# A Minibinder for the Ferric Enterobactin Esterase of Serratia rubidaea

The site on this esterase posed a problem of mixed chemistry. One helix presented both arginines and hydrophobic side chains, while nearby strands and loops added histidines, an aspartate and more nonpolar surface. A 63-residue binder had to cover greasy patches without stranding the polar groups between them. All structures and binding effects described here were computed, and none was measured.

Target sequence: MHILPAARQGAAVSAQSTVAAGTVSRWLQAETAGQPAWWRQIAQRGTPVVEEHDRQQVRFTWLWRDPHGDERRSPIRRVYLDINGVTDHHSTEPSTLQRLAGTDIWHGSFLLPRDWRGSYSLIPVQDAQLPPLFSADRAQCRQQQRTWWISLFPLAIADPLNPYPAASTRIGQPLSLAQGRTPPISAPG

Starting binder: MDEEMRELIEKFYRFLRNSGDDEEIMDLLDEFRRRFDEPAGMSDEELLDFLWDNIIDLLREED

A model of the two together, with the target as the first chain:
Amino acid sequence: MHILPAARQGAAVSAQSTVAAGTVSRWLQAETAGQPAWWRQIAQRGTPVVEEHDRQQVRFTWLWRDPHGDERRSPIRRVYLDINGVTDHHSTEPSTLQRLAGTDIWHGSFLLPRDWRGSYSLIPVQDAQLPPLFSADRAQCRQQQRTWWISLFPLAIADPLNPYPAASTRIGQPLSLAQGRTPPISAPG
Amino acid sequence: MDEEMRELIEKFYRFLRNSGDDEEIMDLLDEFRRRFDEPAGMSDEELLDFLWDNIIDLLREED
């Protein structure tokens, strides 16, 4: 479950009634999605990509390029998206990106205010870092959650396609910055 | 947060990341109880939850 204040899932269908495109990033609907030229365009825009939604909100779409390729080649099983102030570390079901089938694209979207600004990291994981079977006992479940999350934090990365220099926390975890205003294509500051 | 406590929480995080030995973890909880008033009154589970929330805050805090 997402923590987003804008829980307006199922946003209004356009007057054409055929626009499933209005609910998914236009970048993901391109037949070229995942091809090298498509990724070059994404890199020029910077991630997360920002698309208009309404007067108050925009759609942020996080995109991560799997360096191993599609699901037949890649050992990556999940990519957690950890957005400060938005996602929840107390959940047994933290926010994840989804693979676009048959491609090297991992993606995830949130609707956030136009002036929103925040930090985030990505955590690509393989089989060994998948969550355990959580106990029905509350105390044991909490212990399992803490142990599991601690195993994930060293795997966190800054977003390779984010246009801003990565920040780091006091304990050295890399962070990327996202904001509703589109940064210039040239070097941000 | 008190800088002395912050430094001990950072040590706790690095210890957990590298070790995971339950006995050593319990020794660190007792150190928290000895050095600070608020932890001194907490059960093991209360203190673990307290420390967890503070570790999360440190992991999100830009330096």
């Amino acid at each position: 479950m997402h923590i987003l204040p804008a829980a307006r899932q199922g946003a209004a269908v356009s007057a054409q009634s055929t626009v499933a495109a209005g609910t998914v990033s236009r970048w993901l609907q391109a037949e070229t999605a995942g091809q090298p030229a498509w990724w070059r365009q994404i890199a020029q825009r910077g991630t997360p990509v920002v698309e208009e939604h309404d007067r108050q909100q925009v759609r942020f779409t996080w995109l991560w390029r799997d360096p191993h390729g599609d699901e037949r080649r890649s050992p990556i099983r999940r990519v957690y998206l950890d957005i400060n102030g938005v996602t929840d570390h107390h959940s047994t079901e933290p926010s994840t990106l989804q693979r676009l089938a048959g491609t090297d694209i991992w993606h995830g979207s949130f609707l956030l205010p136009r002036d929103w600004r925040g930090s985030y990291s990505l955590i690509p994981v393989q089989d060994a870092q998948l969550p355990p079977l959580f106990s029905a006992d509350r105390a044991q479940c909490r212990q399992q959650q803490r142990t599991w999350w601690i195993s994930l934090f060293p795997l966190a990365i800054a977003d390779p396609l984010n246009p801003y220099p990565a920040a780091s926390t006091r304990i050295g975890q890399p962070l990327s910055l996202a904001q509703g205003r589109t940064p210039p294509i040239s070097a941000p500051g | 947060m008190d800088e002395e406590m912050r430094e001990l929480i950072e040590k706790f995080y690095r210890f957990l990341r590298n070790s995971g030995d339950d006995e050593e973890i319990m020794d660190l909880l007792d150190e928290f109880r000895r050095r600070f008033d608020e932890p001194a009154g907490m059960s093991d589970e209360e203190l673990l939850d307290f420390l967890w929330d503070n570790i999360i805050d440190l992991l999100r805090e830009e330096d």

The starting binder engaged the site mainly through helices 1 and 4 and its C-terminal tail. Mutations always refer to the binder, and each trial was built on and compared with the current lead, the best design up to that point.

## Trial 1: p.Arg17Phe/p.Asp63Leu

The model suggested that p.Arg17Phe/p.Asp63Leu left affinity lower than before. Arg17, in helix 1, had rested against the target's Pro154, while the terminal Asp63 had touched Arg170 and shared a backbone hydrogen bond with Ser168. The variant could not be placed reliably, so its contacts were unknown and neither mutation could be singled out.

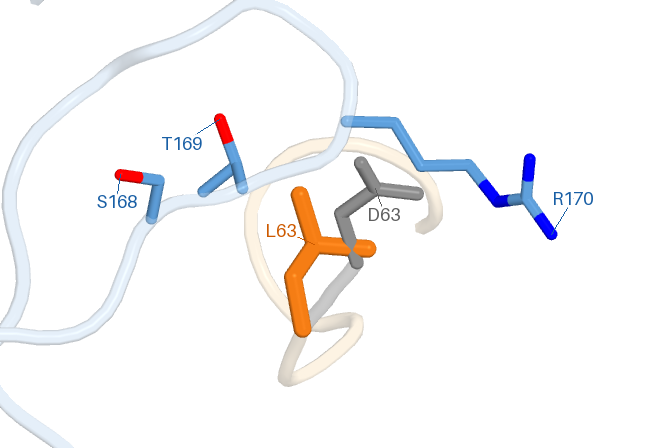
Position 63 in p.Asp63Leu, with the old side chain gray, the new one orange, and target residues Ser168, Thr169 and Arg170 blue. Only one of the repeated predictions is pictured each time, with dashes for its possible hydrogen bonds; the discussion ignores those that don't recur across predictions.

## Trial 2: p.Leu59Ile

Per the model, p.Leu59Ile probably left recognition of the target intact. In helix 4, both isomers lay against the target's Phe153, Ile171 and Gln173, and isoleucine added a backbone hydrogen bond to Thr169. This largely nonpolar patch seemed to accept either branching pattern. Leu59 was retained.

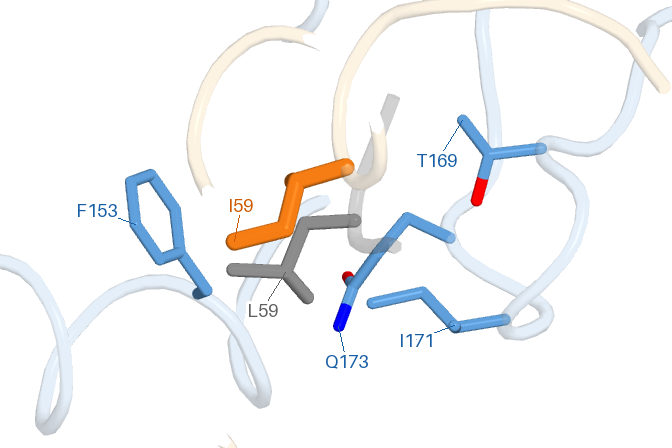
The p.Leu59Ile mutation beside the target's Phe153, Thr169, Ile171 and Gln173.

## Trial 3: p.Trp52Phe

The predicted affinity conferred by p.Trp52Phe exceeded that of the current lead. Trp52, in helix 4, had covered the target's Arg146, Trp149, Ile150 and Phe153. Phenylalanine exchanged the Phe153 contact for one with His89, and the binder's Ile55 now reached Ile150. A smaller, wholly nonpolar ring may have let the helix settle more closely. This variant became the current lead.

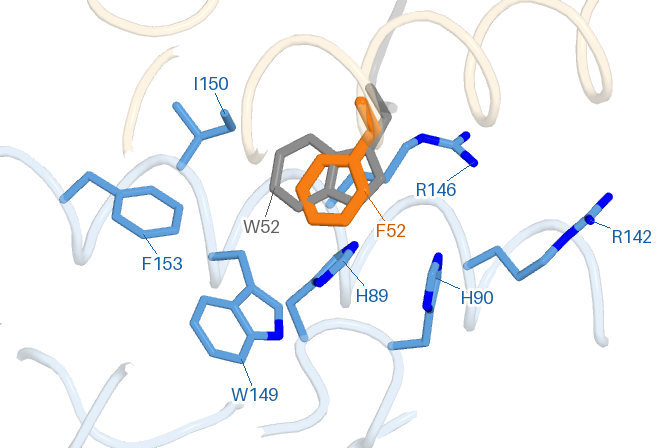
The p.Trp52Phe mutation among target residues including His89, Arg146, Trp149, Ile150 and Phe153.

## Trial 4: p.Arg17Phe/p.Asp49Ile

The p.Arg17Phe/p.Asp49Ile form was predicted to grip the target far less tightly, and no dependable complex emerged. Asp49, in helix 4, had formed salt bridges with the target's Arg142 and Arg146, which isoleucine could not supply. That loss was a plausible cause, although phenylalanine at position 17, by the target's Pro154, may also have contributed.

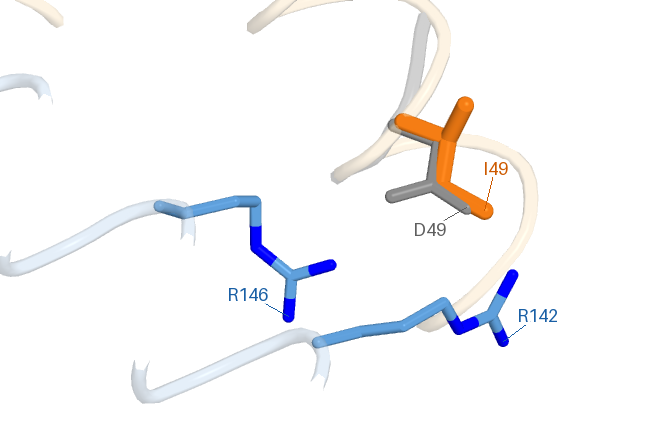
The p.Asp49Ile mutation, overlaid on the earlier design's pose, near the target's Arg142 and Arg146.

## Trial 5: p.Asp49Leu/p.Phe52Tyr

The model suggested that p.Asp49Leu/p.Phe52Tyr left affinity much lower than before, with an uncertain binding geometry. Leucine removed the carboxylate facing the target's Arg142 and Arg146, while tyrosine added a hydroxyl to the ring lying against Trp149 and Ile150. Either change could have been costly, and the pair was discarded.

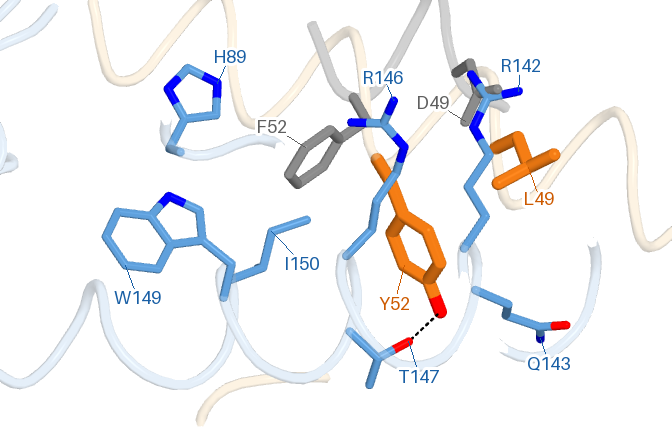
The p.Asp49Leu/p.Phe52Tyr pair with target residues including His89, Arg142, Arg146, Trp149 and Ile150.

## Trial 6: p.Arg60Phe

Per the model, p.Arg60Phe probably enhanced recognition by a wide margin. In the current lead, Arg60 of helix 4 had formed a salt bridge with the target's Asp82 and touched Asn84. Phenylalanine spread across Asp82, Ile83, Asn84, Ser119 and Leu175, and the binder's Leu58 gained contact with Ile171. Burying a rigid ring against these strands apparently outweighed an ion pair, whose partners must pay to shed water. The variant became the current lead.

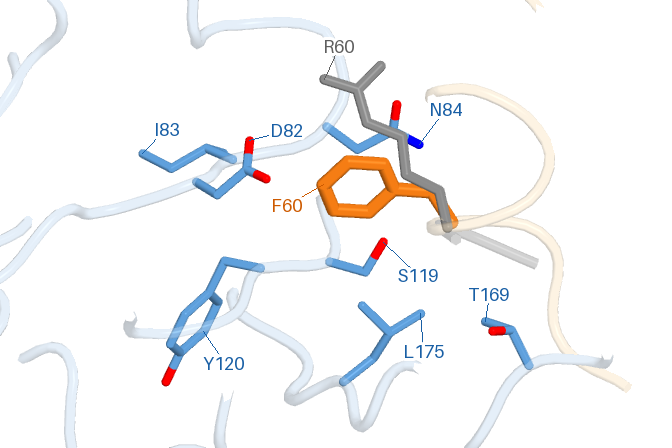
The p.Arg60Phe mutation with target residues including Asp82, Ile83, Asn84, Ser119 and Leu175.

## Trial 7: p.Arg17Leu/p.Ile56Val

The computed affinity conferred by p.Arg17Leu/p.Ile56Val surpassed that of the current lead. Leu17 still met the target's Pro154, and Val56, in helix 4, still met His89 and Phe153. Elsewhere, the binder's Phe52 reached Phe153 and Asp49 pressed against Arg142, while Leu48 drew back from Arg146. Leucine may have suited the nonpolar proline ring, or valine may have allowed a closer fit, but their effects were not separated. Both were carried forward.

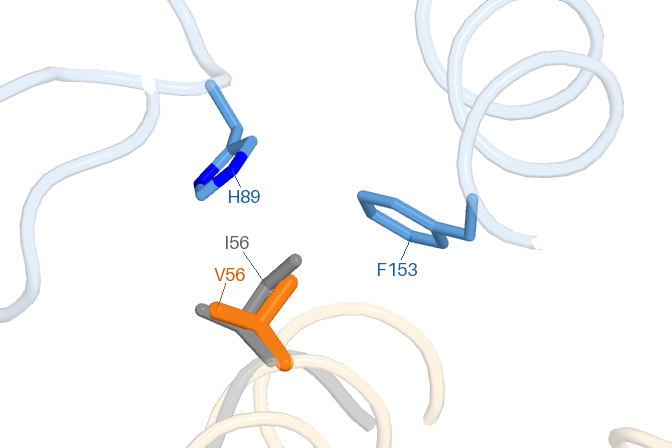
The p.Ile56Val mutation beside the target's His89 and Phe153.

## Trial 8: p.Arg6Lys/p.Asp63Val

The p.Arg6Lys/p.Asp63Val form was expected to grip about as tightly as the current lead. Lys6, in helix 1, kept contact with the target's Arg170 without the close approach of like charges seen with arginine. Val63 preserved the backbone hydrogen bond to Ser168 and lay along Ser168, Thr169 and Arg170. Because that bond used the main chain, the carboxylate side chain may have been dispensable. Neither mutation was kept.

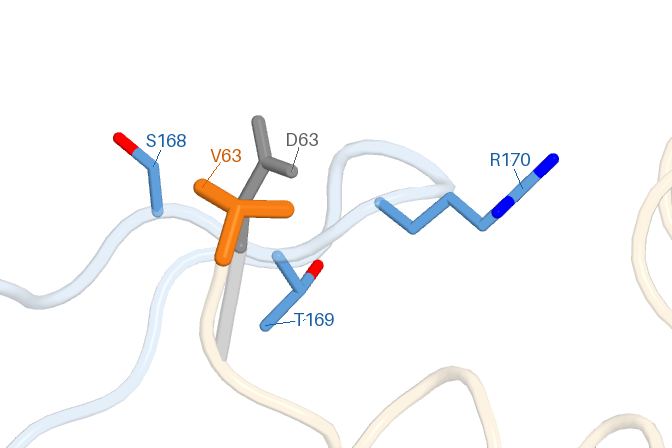
The p.Asp63Val mutation alongside the target's Ser168, Thr169 and Arg170.

## Trial 9: p.Leu48Ala

The model suggested that p.Leu48Ala lowered affinity. Both side chains at this helix 4 position only grazed the target's Arg146, and the binder's Tyr13 even gained a hydrogen bond to Gln173. The contacts therefore did not explain the result. Leucine, which was retained, may have supported the binder's own fold.

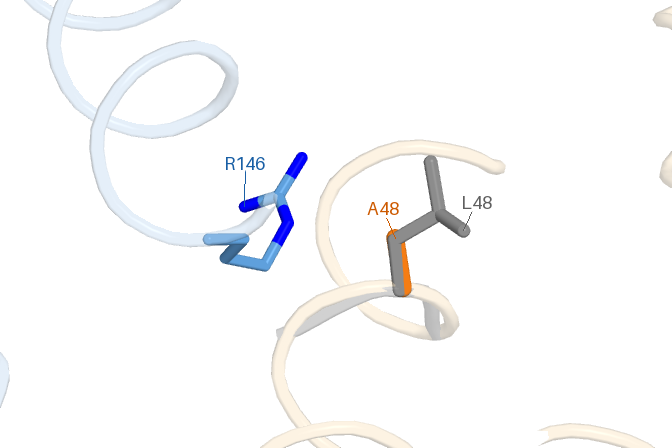
The p.Leu48Ala mutation near the target's Arg146.

## Trial 10: p.Arg6Lys

Per the model, p.Arg6Lys alone probably left recognition unchanged. Lysine again touched the target's Arg170 with the charges less crowded, and the binder's Leu59 gained a backbone hydrogen bond to Thr169. Any repulsion may already have been offset by the binder's Glu3 and Glu10, both paired with Arg170. Arg6 stayed.

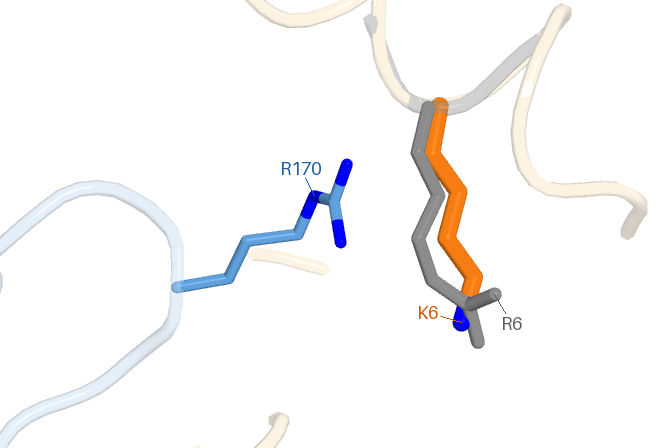
The p.Arg6Lys mutation next to the target's Arg170.

## Trial 11: p.Arg6Lys/p.Glu45Trp

The predicted affinity conferred by p.Arg6Lys/p.Glu45Trp trailed that of the current lead. Lys6 behaved as before and had been neutral alone, which pointed to position 45 in helix 4. Tryptophan traded a salt bridge with the target's Arg146 for contact with Ala139, Gln143 and Arg146, and the binder's Asp49 lay less snugly against Arg142. At this cationic patch, complementary charge seemed worth more than added surface, and Glu45 remained.

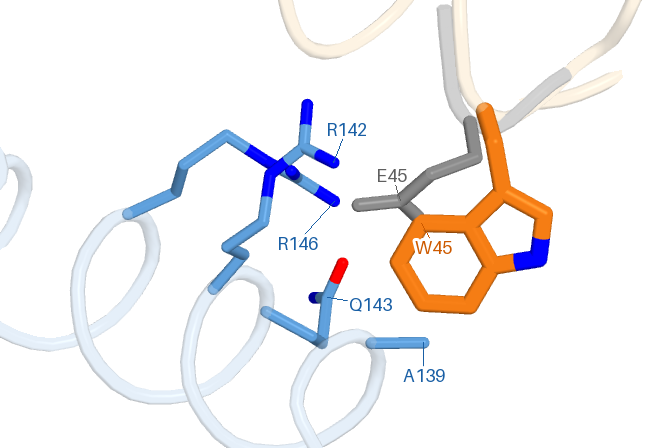
The p.Glu45Trp mutation with the target's Ala139, Arg142, Gln143 and Arg146.

## Trial 12: p.Asp57Arg

The p.Asp57Arg form was modelled as gripping about as tightly as the current lead. Neither side chain at this helix 4 position made lasting contact with the target, which probably explained why a charge reversal mattered so little. It was not adopted.

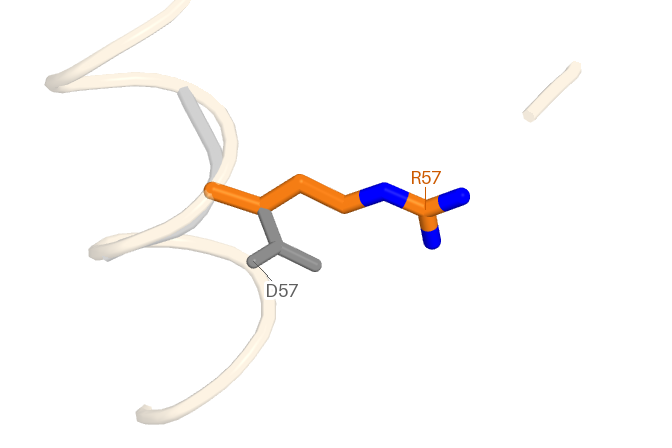
The p.Asp57Arg mutation, with no target residue near enough to draw.

## Trial 13: p.Ile55Tyr

The model suggested that p.Ile55Tyr left affinity far lower than before. Ile55, in helix 4, had rested on the target's Ile150, whereas the variant found no trustworthy placement. A long ring with a polar tip may not have fitted this aliphatic contact. Isoleucine was retained.

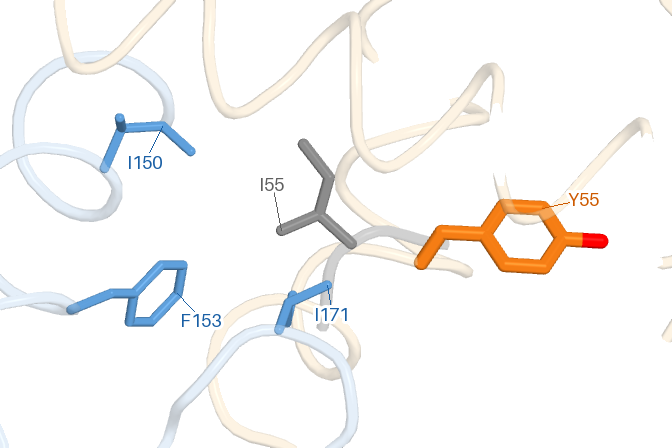
The p.Ile55Tyr mutation, overlaid on the earlier design's pose, near the target's Ile150, Phe153 and Ile171.

## Trial 14: p.Phe52Tyr

Per the model, p.Phe52Tyr probably impaired recognition. Tyrosine kept contact with the target's His89, Arg146, Trp149 and Ile150 and gained a hydrogen bond to the His89 backbone, but lost Phe153. The new bond may not have repaid the cost of desolvating the hydroxyl and shifting the ring. Phe52 stayed.

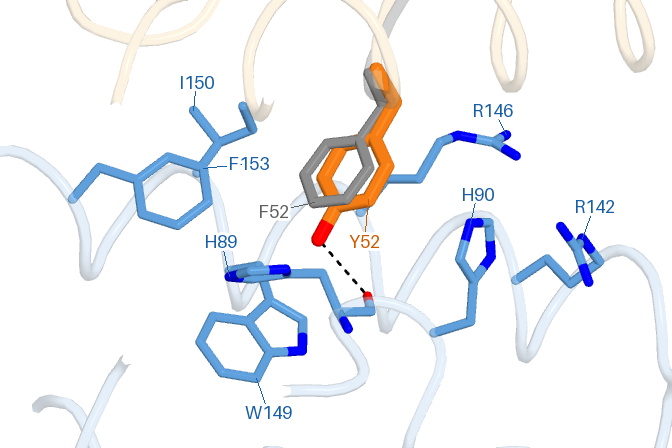
The p.Phe52Tyr mutation among target residues including His89, Arg146, Trp149, Ile150 and Phe153.

## Trial 15: p.Glu7Asp

The computed affinity conferred by p.Glu7Asp roughly equalled that of the current lead. Glu7, in helix 1, had only brushed the target's Arg170, whereas aspartate formed a salt bridge with it. An arginine already served by the binder's Glu3 and Glu10 probably gained little from another acid. The mutation was not kept.

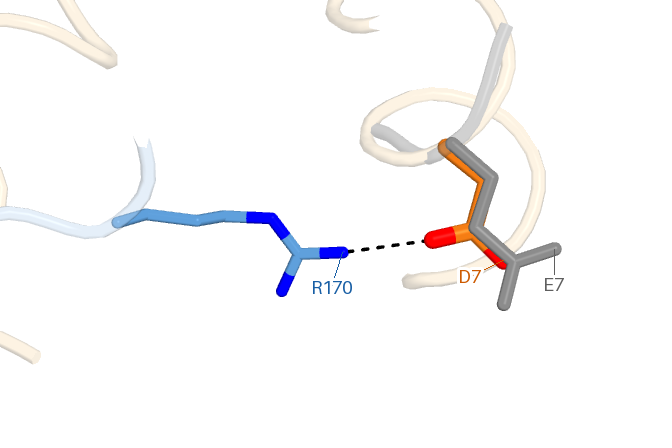
The p.Glu7Asp mutation next to the target's Arg170.

## What the predictions favored

The best design came from trial 7 and carried p.Arg17Leu/p.Trp52Phe/p.Ile56Val/p.Arg60Phe. It was predicted to bind far better than the starting design, through a confidently modelled interface.

Final binder: MDEEMRELIEKFYRFLLNSGDDEEIMDLLDEFRRRFDEPAGMSDEELLDFLFDNIVDLLFEED

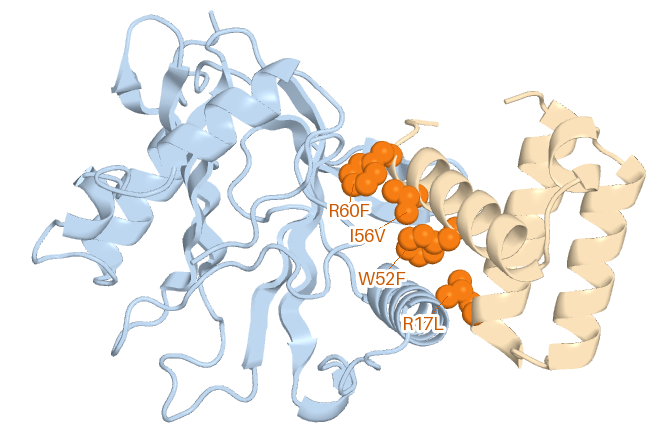
The final complex, with the target pale blue, the binder pale orange, and side chains that differ from the start as orange spheres.

The predictions favored a nonpolar face on helix 4, with phenylalanine at binder position 52 against the target's Trp149, Ile150 and Phe153, and another at 60 against Ile83 and Leu175. Aliphatic side chains suited the positions around them: isoleucine at 55, leucine or isoleucine at 59, and valine at 56 together with leucine at 17. The binder's Tyr13 and Leu16, never varied, completed this surface.

Acids were favored opposite the target's Arg142 and Arg146, at binder position 45 and probably 49, although 49 was changed only alongside other mutations. Near Arg170, already paired with the binder's Glu3 and Glu10, further charge adjustment brought no predicted gain.

The predictions argued against tyrosine at 52 or 55, nonpolar replacements for the acids at 45 and 49, and trimming Leu48 to alanine. Phenylalanine at 17 was also suspect, though it was never tried alone.